Binder design against a gammaproteobacterial VapC family toxin

The target is a VapC family toxin from a type II toxin-antitoxin system of Gammaproteobacteria.

Target sequence: MKQLDLVIILDTHTFLWYVAEPEQLGHQAVELIEEAALTRQLFVSAVTFWEIALLQAKRKVLIPISVAQIRSRSLSGGLQETTIDGEVAALAVNLRGLPSNLADRLIVATALQGYKLITADPALLAWEGRLPRFDSRS

The starting design is a 69-residue minibinder: NEDQKFISLPFLLEEIVEQGEPAYEEYAKLYSEHGVGKEKLDEYLAKYLKFKKYRDKVREKAEKRVKKQ

Predicted starting complex, target first:
């Protein structure tokens, strides 16, 4: 029995690396993510799939299958999805010192509910709030 | 149109590894519909295979840790 397992949540860019460009992840991040997937402690926010759909709609990326297929295959492979309820949405508004990117604020607010955030975004890594974080490139 | 970043998906590449030529032909057609030729698909597959060797070792190590506790 593992003594301490951290439940982890990926930000959108880390999720995209994981499903599409996993060589961008650092070795320690890969180890953390794969162990969490095996023990069903790997999460992504529902807002991540909204962000990916926006990237497709804005023609920023070309992905050969739908966002729904990316989501369903990821969930079948051990990923879990968190929803965004009103409590998380209200908290996201008041995260002092965090950049104003709405999706990032929602993901950080979700992580404050008991997740370790896996991210490579320097602003999220440097944020002054009390949040366990791990650099996706490490 | 402006250039877009094509995102190859390891999910599809793994199906090629598991199923062989039928999956390869299916996904070569899919990639071609997005302007990505077989040479590029082969590059993606080779890159994935290199990563897969590493990931499989990581998964085996993680499985041993989970069983041990």
């Amino acid at each position: 029995m593992k003594q301490l397992d951290l439940v982890i949540i990926l930000d959108t860019h880390t999720f995209l690396w994981y499903v599409a460009e996993p060589e961008q992840l650092g070795h320690q991040a890969v180890e953390l993510i794969e162990e969490a997937a095996l023990t069903r402690q790997l999460f992504v926010s529902a807002v991540t799939f909204w962000e990916i759909a926006l990237l497709q709609a804005k023609r920023k990326v070309l992905i050969p299958i739908s966002v729904a297929q990316i989501r369903s295959r990821s969930l079948s492979g051990g990923l879990q999805e968190t929803t965004i309820d009103g409590e998380v949405a209200a908290l996201a508004v008041n995260l002092r010192g965090l950049p104003s990117n709405l999706a990032d604020r929602l993901i950080v607010a979700t992580a404050l509910q008991g997740y370790k955030l896996i991210t490579a975004d320097p602003a999220l890594l440097a944020w002054e709030g009390r949040l366990p974080r791990f650099d996706s490139r490490s | 149109n402006e250039d877009q970043k094509f995102i190859s998906l390891p999910f599809l590449l793994e199906e090629i590894v598991e199923q062989g030529e039928p999956a390869y032909e299916e996904y070569a057609k899919l990639y071609s519909e997005h302007g990505v030729g077989k040479e590029k698909l082969d590059e993606y597959l080779a890159k994935y295979l290199k990563f897969k060797k590493y990931r499989d070792k990581v998964r085996e190590k993680a499985e041993k840790r989970v069983k041990k506790q």

The site includes a target loop from Arg59 to Ile65, a neighbouring patch around Val19 and Arg73, and an acidic helix bearing Glu31, Glu34 and Glu35. The binder lays its N-terminal loop along the target loop and its third helix against the acidic one. Nothing here is measured: all structures and effects on binding are model predictions. Each candidate is compared with the parent, the best design up to that point.

The first candidate is p.Gln4Pro/p.His34Phe. Binder Gln4 touches target Arg59 and Leu62 and hydrogen-bonds to the Arg59 backbone, while His34, in the second helix, meets target Leu62 and Pro64. Predicted binding is improved, and this becomes the parent. Pro4 lies against target Lys60, Val61 and Leu62, and Phe34 against Ile63 and Pro64. Both plausibly suit this largely nonpolar loop, though neither can be credited alone.

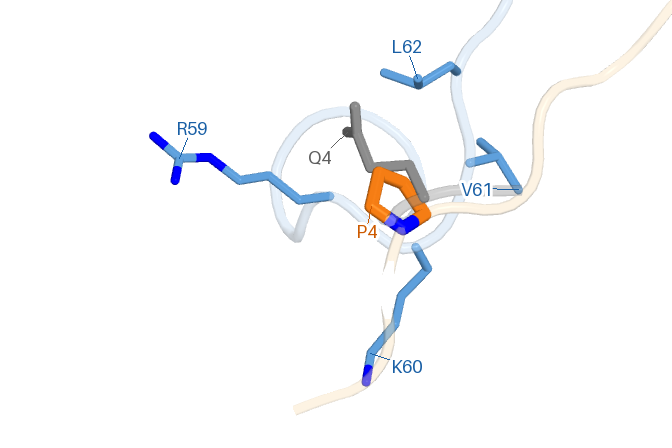
The p.Gln4Pro site beside target Arg59 to Leu62, with the old side chain gray, the new one orange and target residues blue. The close-ups each come from a single predicted structure, whose polar contacts are dashed; the discussion ignores those that don't recur across predictions.

In p.Pro4Glu/p.Leu30Phe, the binder gives up the proline touching target Lys60 to Leu62 and a second-helix leucine resting on target Pro64. The candidate is inferior by the score. Glu4 contacts target Arg59, Val61 and Leu62, and Phe30 keeps Pro64, but binder Phe34 loses target Ile63 and binder Phe11 trades Val19 for Ile65. A floppier loop or crowding by the new ring could be responsible.

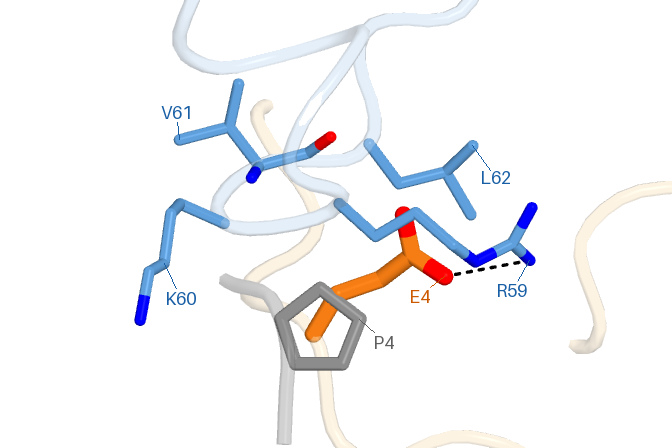
The p.Pro4Glu replacement with target Arg59, Lys60, Val61 and Leu62.

The replacement p.Ile7Leu alters a binder loop residue that touches target Val61 and Ile63 and forms a backbone hydrogen bond with Leu62. Predicted binding is improved, and Leu7 is carried forward. It retains those contacts and adds target Ala20, suggesting that branching farther from the backbone fits this hydrophobic spot better.

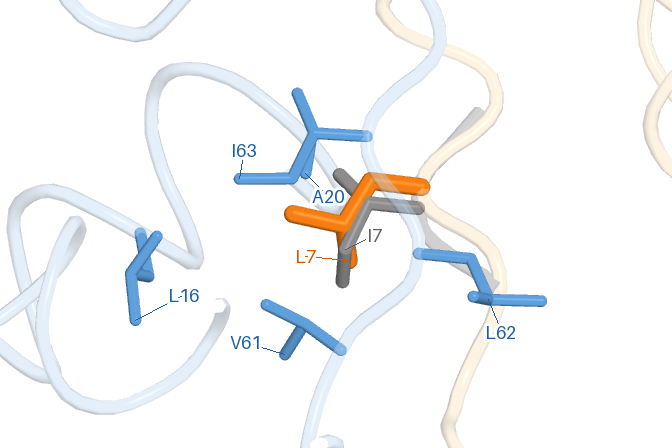
The p.Ile7Leu replacement among target Leu16, Ala20, Val61, Leu62 and Ile63.

On the binder's third helix, p.Arg55Thr replaces an arginine lying against target Glu34. Predicted binding is greatly reduced, so the parent stays. Thr55 only grazes target Val30 and Glu34. It probably lacks the reach and positive charge that suit this acidic surface, and threonine also favors helices less.

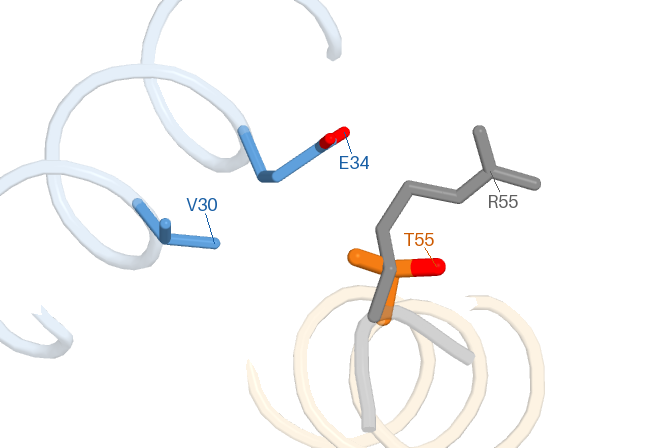
The p.Arg55Thr replacement opposite target Val30 and Glu34.

Candidate p.Leu9Ile/p.Phe51Met changes a binder loop leucine touching target Pro64 and Ile65, and a third-helix ring touching target Pro22 and Val30. By the score it is inferior. Ile9 adds target Ile63, whereas Met51 exchanges Val30 for Glu23, and binder Pro10 and Phe11 both shed contacts. Losing the ring's span may matter, but the two effects cannot be separated.

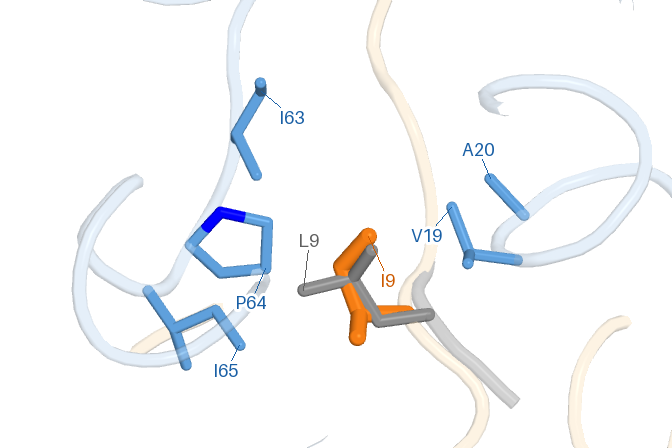
The p.Leu9Ile replacement near target Val19, Ala20 and Ile63 to Ile65.

With p.Phe51Ile, only the binder ring between target Pro22 and Val30 changes. The result is a large reduction in predicted binding. Ile51 reaches Pro22 alone. Like methionine, it misses Val30, which suggests that this position needs the breadth of an aromatic ring as well as hydrophobicity.

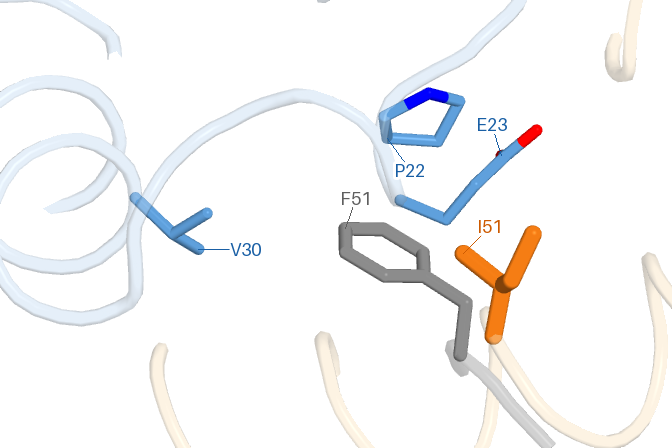
The p.Phe51Ile replacement with target Pro22, Glu23 and Val30.

Next comes p.Phe11Leu/p.Leu30Tyr. In the parent, first-helix Phe11 sits among target Val19, Ile70, Arg73 and Ser74, and binder Leu30 touches target Pro64. Predicted binding is reduced. Leu11 keeps only Arg73, while Tyr30 holds Pro64 and gains a hydrogen bond to its backbone. The underfilled space at position 11 is a likely cost, although the tyrosine may contribute.

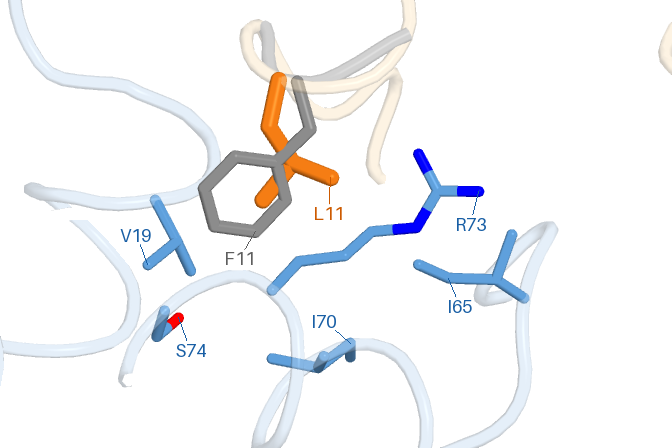
The p.Phe11Leu replacement amid target Val19, Ile65, Ile70, Arg73 and Ser74.

The single replacement p.Phe11Lys removes the same binder ring from target Val19, Ile70, Arg73 and Ser74. This candidate is far inferior by the score. Lys11 makes only marginal contact with Arg73. The likely penalty is lost nonpolar packing, compounded by a positive charge near an arginine.

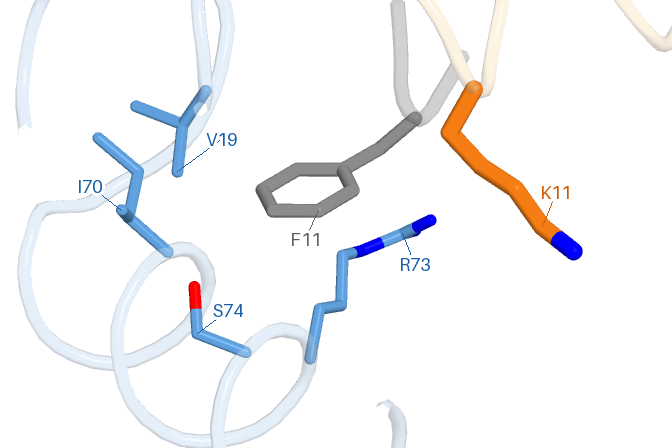
The p.Phe11Lys replacement with target Val19, Ile70, Arg73 and Ser74.

In p.Phe34Tyr, a hydroxyl is added to the binder ring that covers target Ile63 and Pro64. Predicted binding is essentially unchanged, and the parent keeps phenylalanine. Tyr34 touches target Leu62 and Pro64 and hydrogen-bonds to the Ile63 backbone. That bond may merely repay the cost of taking the hydroxyl out of water.

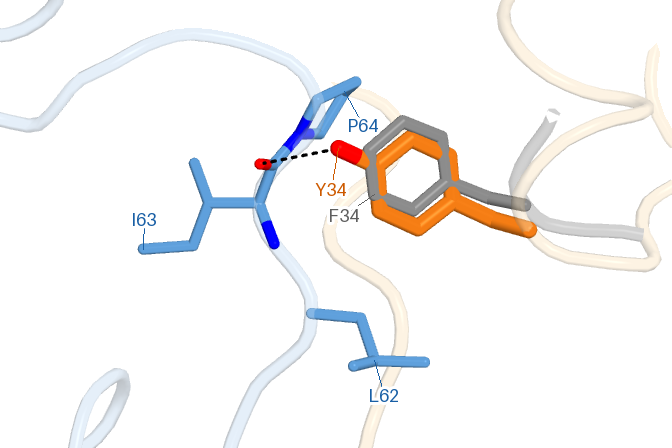
The p.Phe34Tyr replacement beside target Leu62, Ile63 and Pro64.

Candidate p.Leu12Arg replaces a leucine of the binder's first helix that contacts target Ile65. Predicted binding is sharply reduced. Arg12 loses that contact and sits close to target Arg73, so charge repulsion probably adds to the loss of packing. Farther away, the salt bridge from binder Lys47 to target Glu23 also disappears.

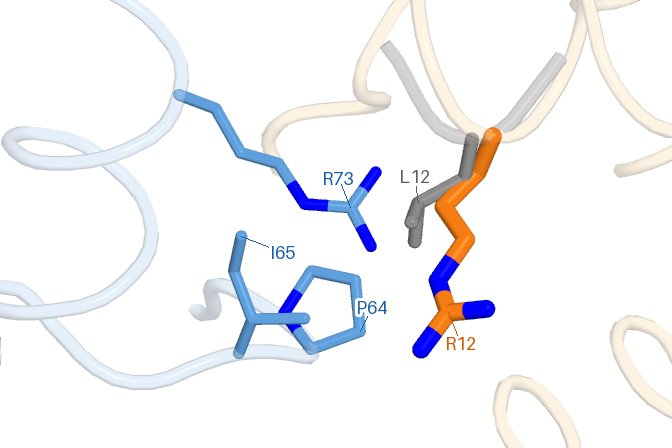
The p.Leu12Arg replacement near target Pro64, Ile65 and Arg73.

The pair p.Phe34Tyr/p.Arg65Gln changes the binder ring over target Ile63 and Pro64, together with a third-helix arginine salt-bridged to target Glu35. By the score, it is about level with the parent, which is retained. Tyr34 again bonds to the Ile63 backbone, and Gln65 scarcely reaches Glu35. Since the tyrosine alone is neutral, this peripheral salt bridge appears to add little.

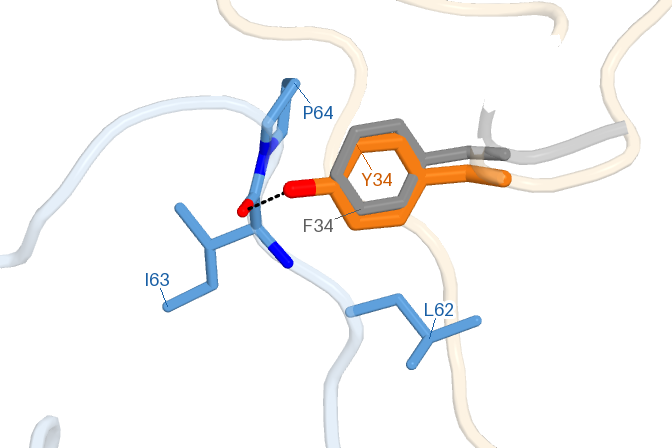
The p.Phe34Tyr replacement in this paired candidate, with target Leu62, Ile63 and Pro64.

Back in the binder's N-terminal loop, p.Phe6Val shrinks a residue spanning target Leu62 and Pro64. The candidate proves far inferior by the score. Val6 touches only Leu62, and binder Pro4 and Leu7 both lose target Val61. The ring thus seems to help seat the surrounding loop besides providing its own contacts.

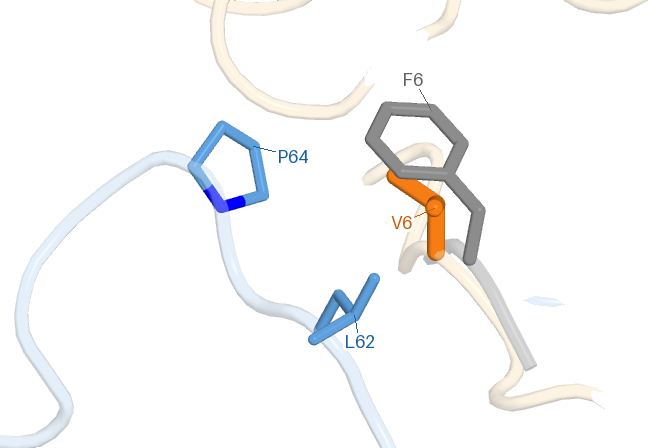
The p.Phe6Val replacement against target Leu62 and Pro64.

In p.Leu7Ile/p.Arg59Lys, the binder residues replaced are the leucine touching target Ala20, Val61 and Ile63 and a third-helix arginine salt-bridged to target Glu34. Predicted binding is much reduced. Ile7 loses Ala20, and Lys59 touches Glu34 without the bridge. Binder Arg55 and Lys61 gain salt bridges, but binder Phe51 slips off target Val30. The earlier comparison at position 7 suggests that isoleucine explains some of the loss; the lysine's share is unknown.

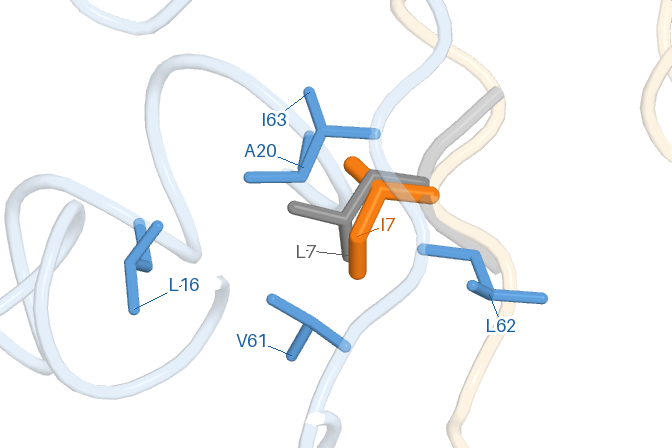
The p.Leu7Ile replacement among target Leu16, Ala20 and Val61 to Ile63.

The replacement p.Leu30Arg puts a charge where binder Leu30 meets target Pro64. A large reduction in predicted binding follows. Arg30 still touches Pro64, so its contacts do not explain the result. Leucine may simply fit this nonpolar junction best, as the paired candidates with aromatic rings here also fare worse.

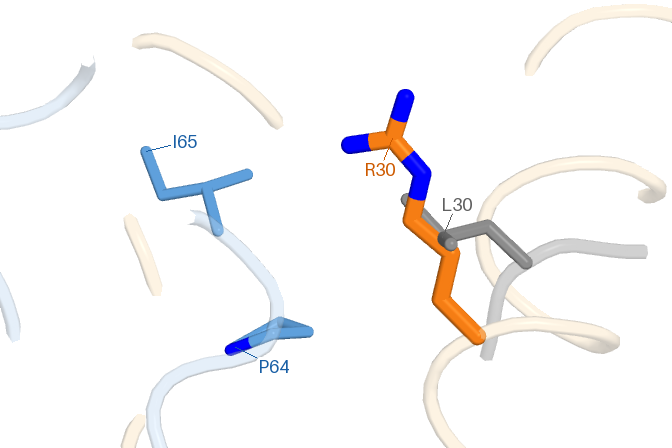
The p.Leu30Arg replacement beside target Pro64 and Ile65.

Candidate p.Lys5Arg/p.Leu7Tyr alters two binder loop residues. Lys5 forms a salt bridge with target Glu21 and backbone hydrogen bonds with Lys60 and Leu62, while Leu7 touches target Ala20, Val61 and Ile63. It is inferior by the score. Both new residues preserve these interactions, and Tyr7 adds Glu21, but binder Phe11 loses target Ile70 and Ser74. The bulkier ring may shift the adjoining helix, though neither replacement is isolated.

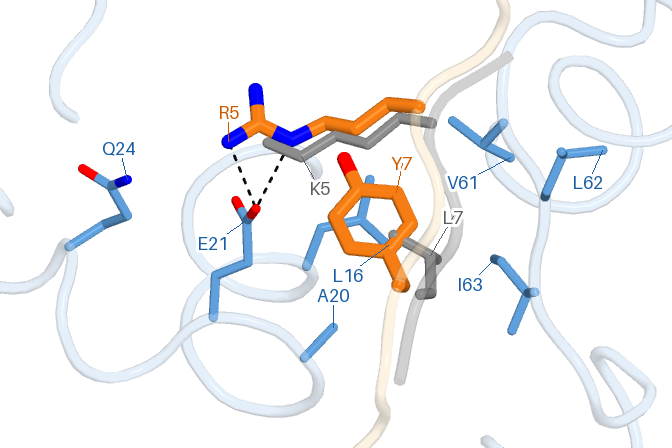
The p.Lys5Arg/p.Leu7Tyr replacements with target Ala20, Glu21 and Val61 to Ile63.

At the start of the binder's first helix, p.Pro10Asn replaces a proline touching target Val19, Ala20 and Pro22. Predicted binding is greatly improved, and the candidate becomes the parent. Asn10 touches target Val19 and forms a backbone-to-backbone hydrogen bond with it. Binder Leu9 gains target Ile70, Leu12 gains Pro64 and Phe34 gains Leu62, although Leu7 loses Ala20. Proline has no backbone NH, so supplying one probably lets this segment settle more closely; the asparagine side chain itself may be secondary.

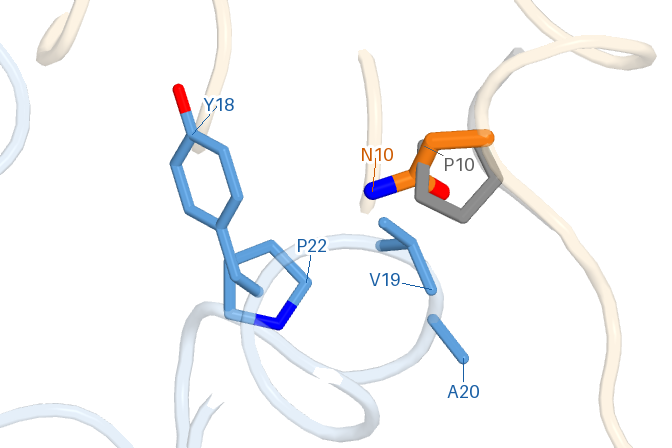
The p.Pro10Asn replacement with target Tyr18, Val19, Ala20 and Pro22.

The best design overall is p.Gln4Pro/p.Ile7Leu/p.Pro10Asn/p.His34Phe. It is far superior to the start by the score, and its interface is predicted with confidence.

Final sequence: NEDPKFLSLNFLLEEIVEQGEPAYEEYAKLYSEFGVGKEKLDEYLAKYLKFKKYRDKVREKAEKRVKKQ

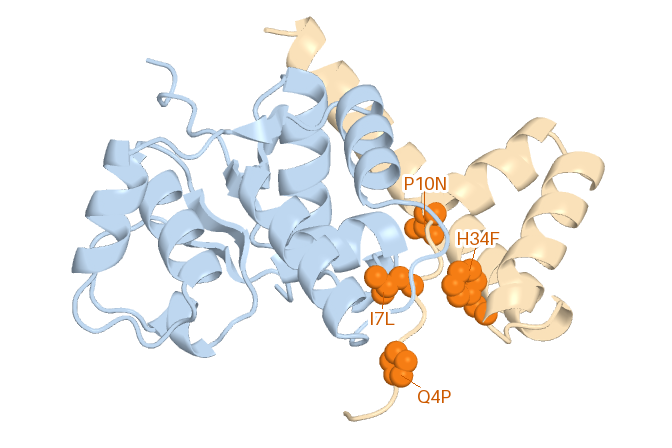
The final complex, with the target pale blue, the binder pale orange and side chains that differ from the start as orange spheres.

Against this target, the predictions favor a binder loop that makes backbone hydrogen bonds to target Lys60 and Leu62, followed by a residue at binder position 10 able to bond to the backbone of target Val19. Around the target's Val61 to Ile65 stretch, they favor nonpolar binder side chains: Phe6, leucines at 7, 12 and 30, and phenylalanine or tyrosine at 34. Pro4 and Leu9 are worth keeping, though their evidence comes from paired replacements. Broad rings are preferred at binder position 11, between target Val19 and Ile70, and at 51, across target Pro22 and Val30.

Facing target Glu34, the predictions favor binder Arg55 and, less certainly, Arg59, whereas binder Arg65 appears dispensable. They argue against shrinking the rings at binder positions 6, 11 and 51, and against positive charge at 11, 12 or 30. An added hydrogen bond or salt bridge does not by itself ensure better predicted binding, particularly when nonpolar packing is lost alongside it.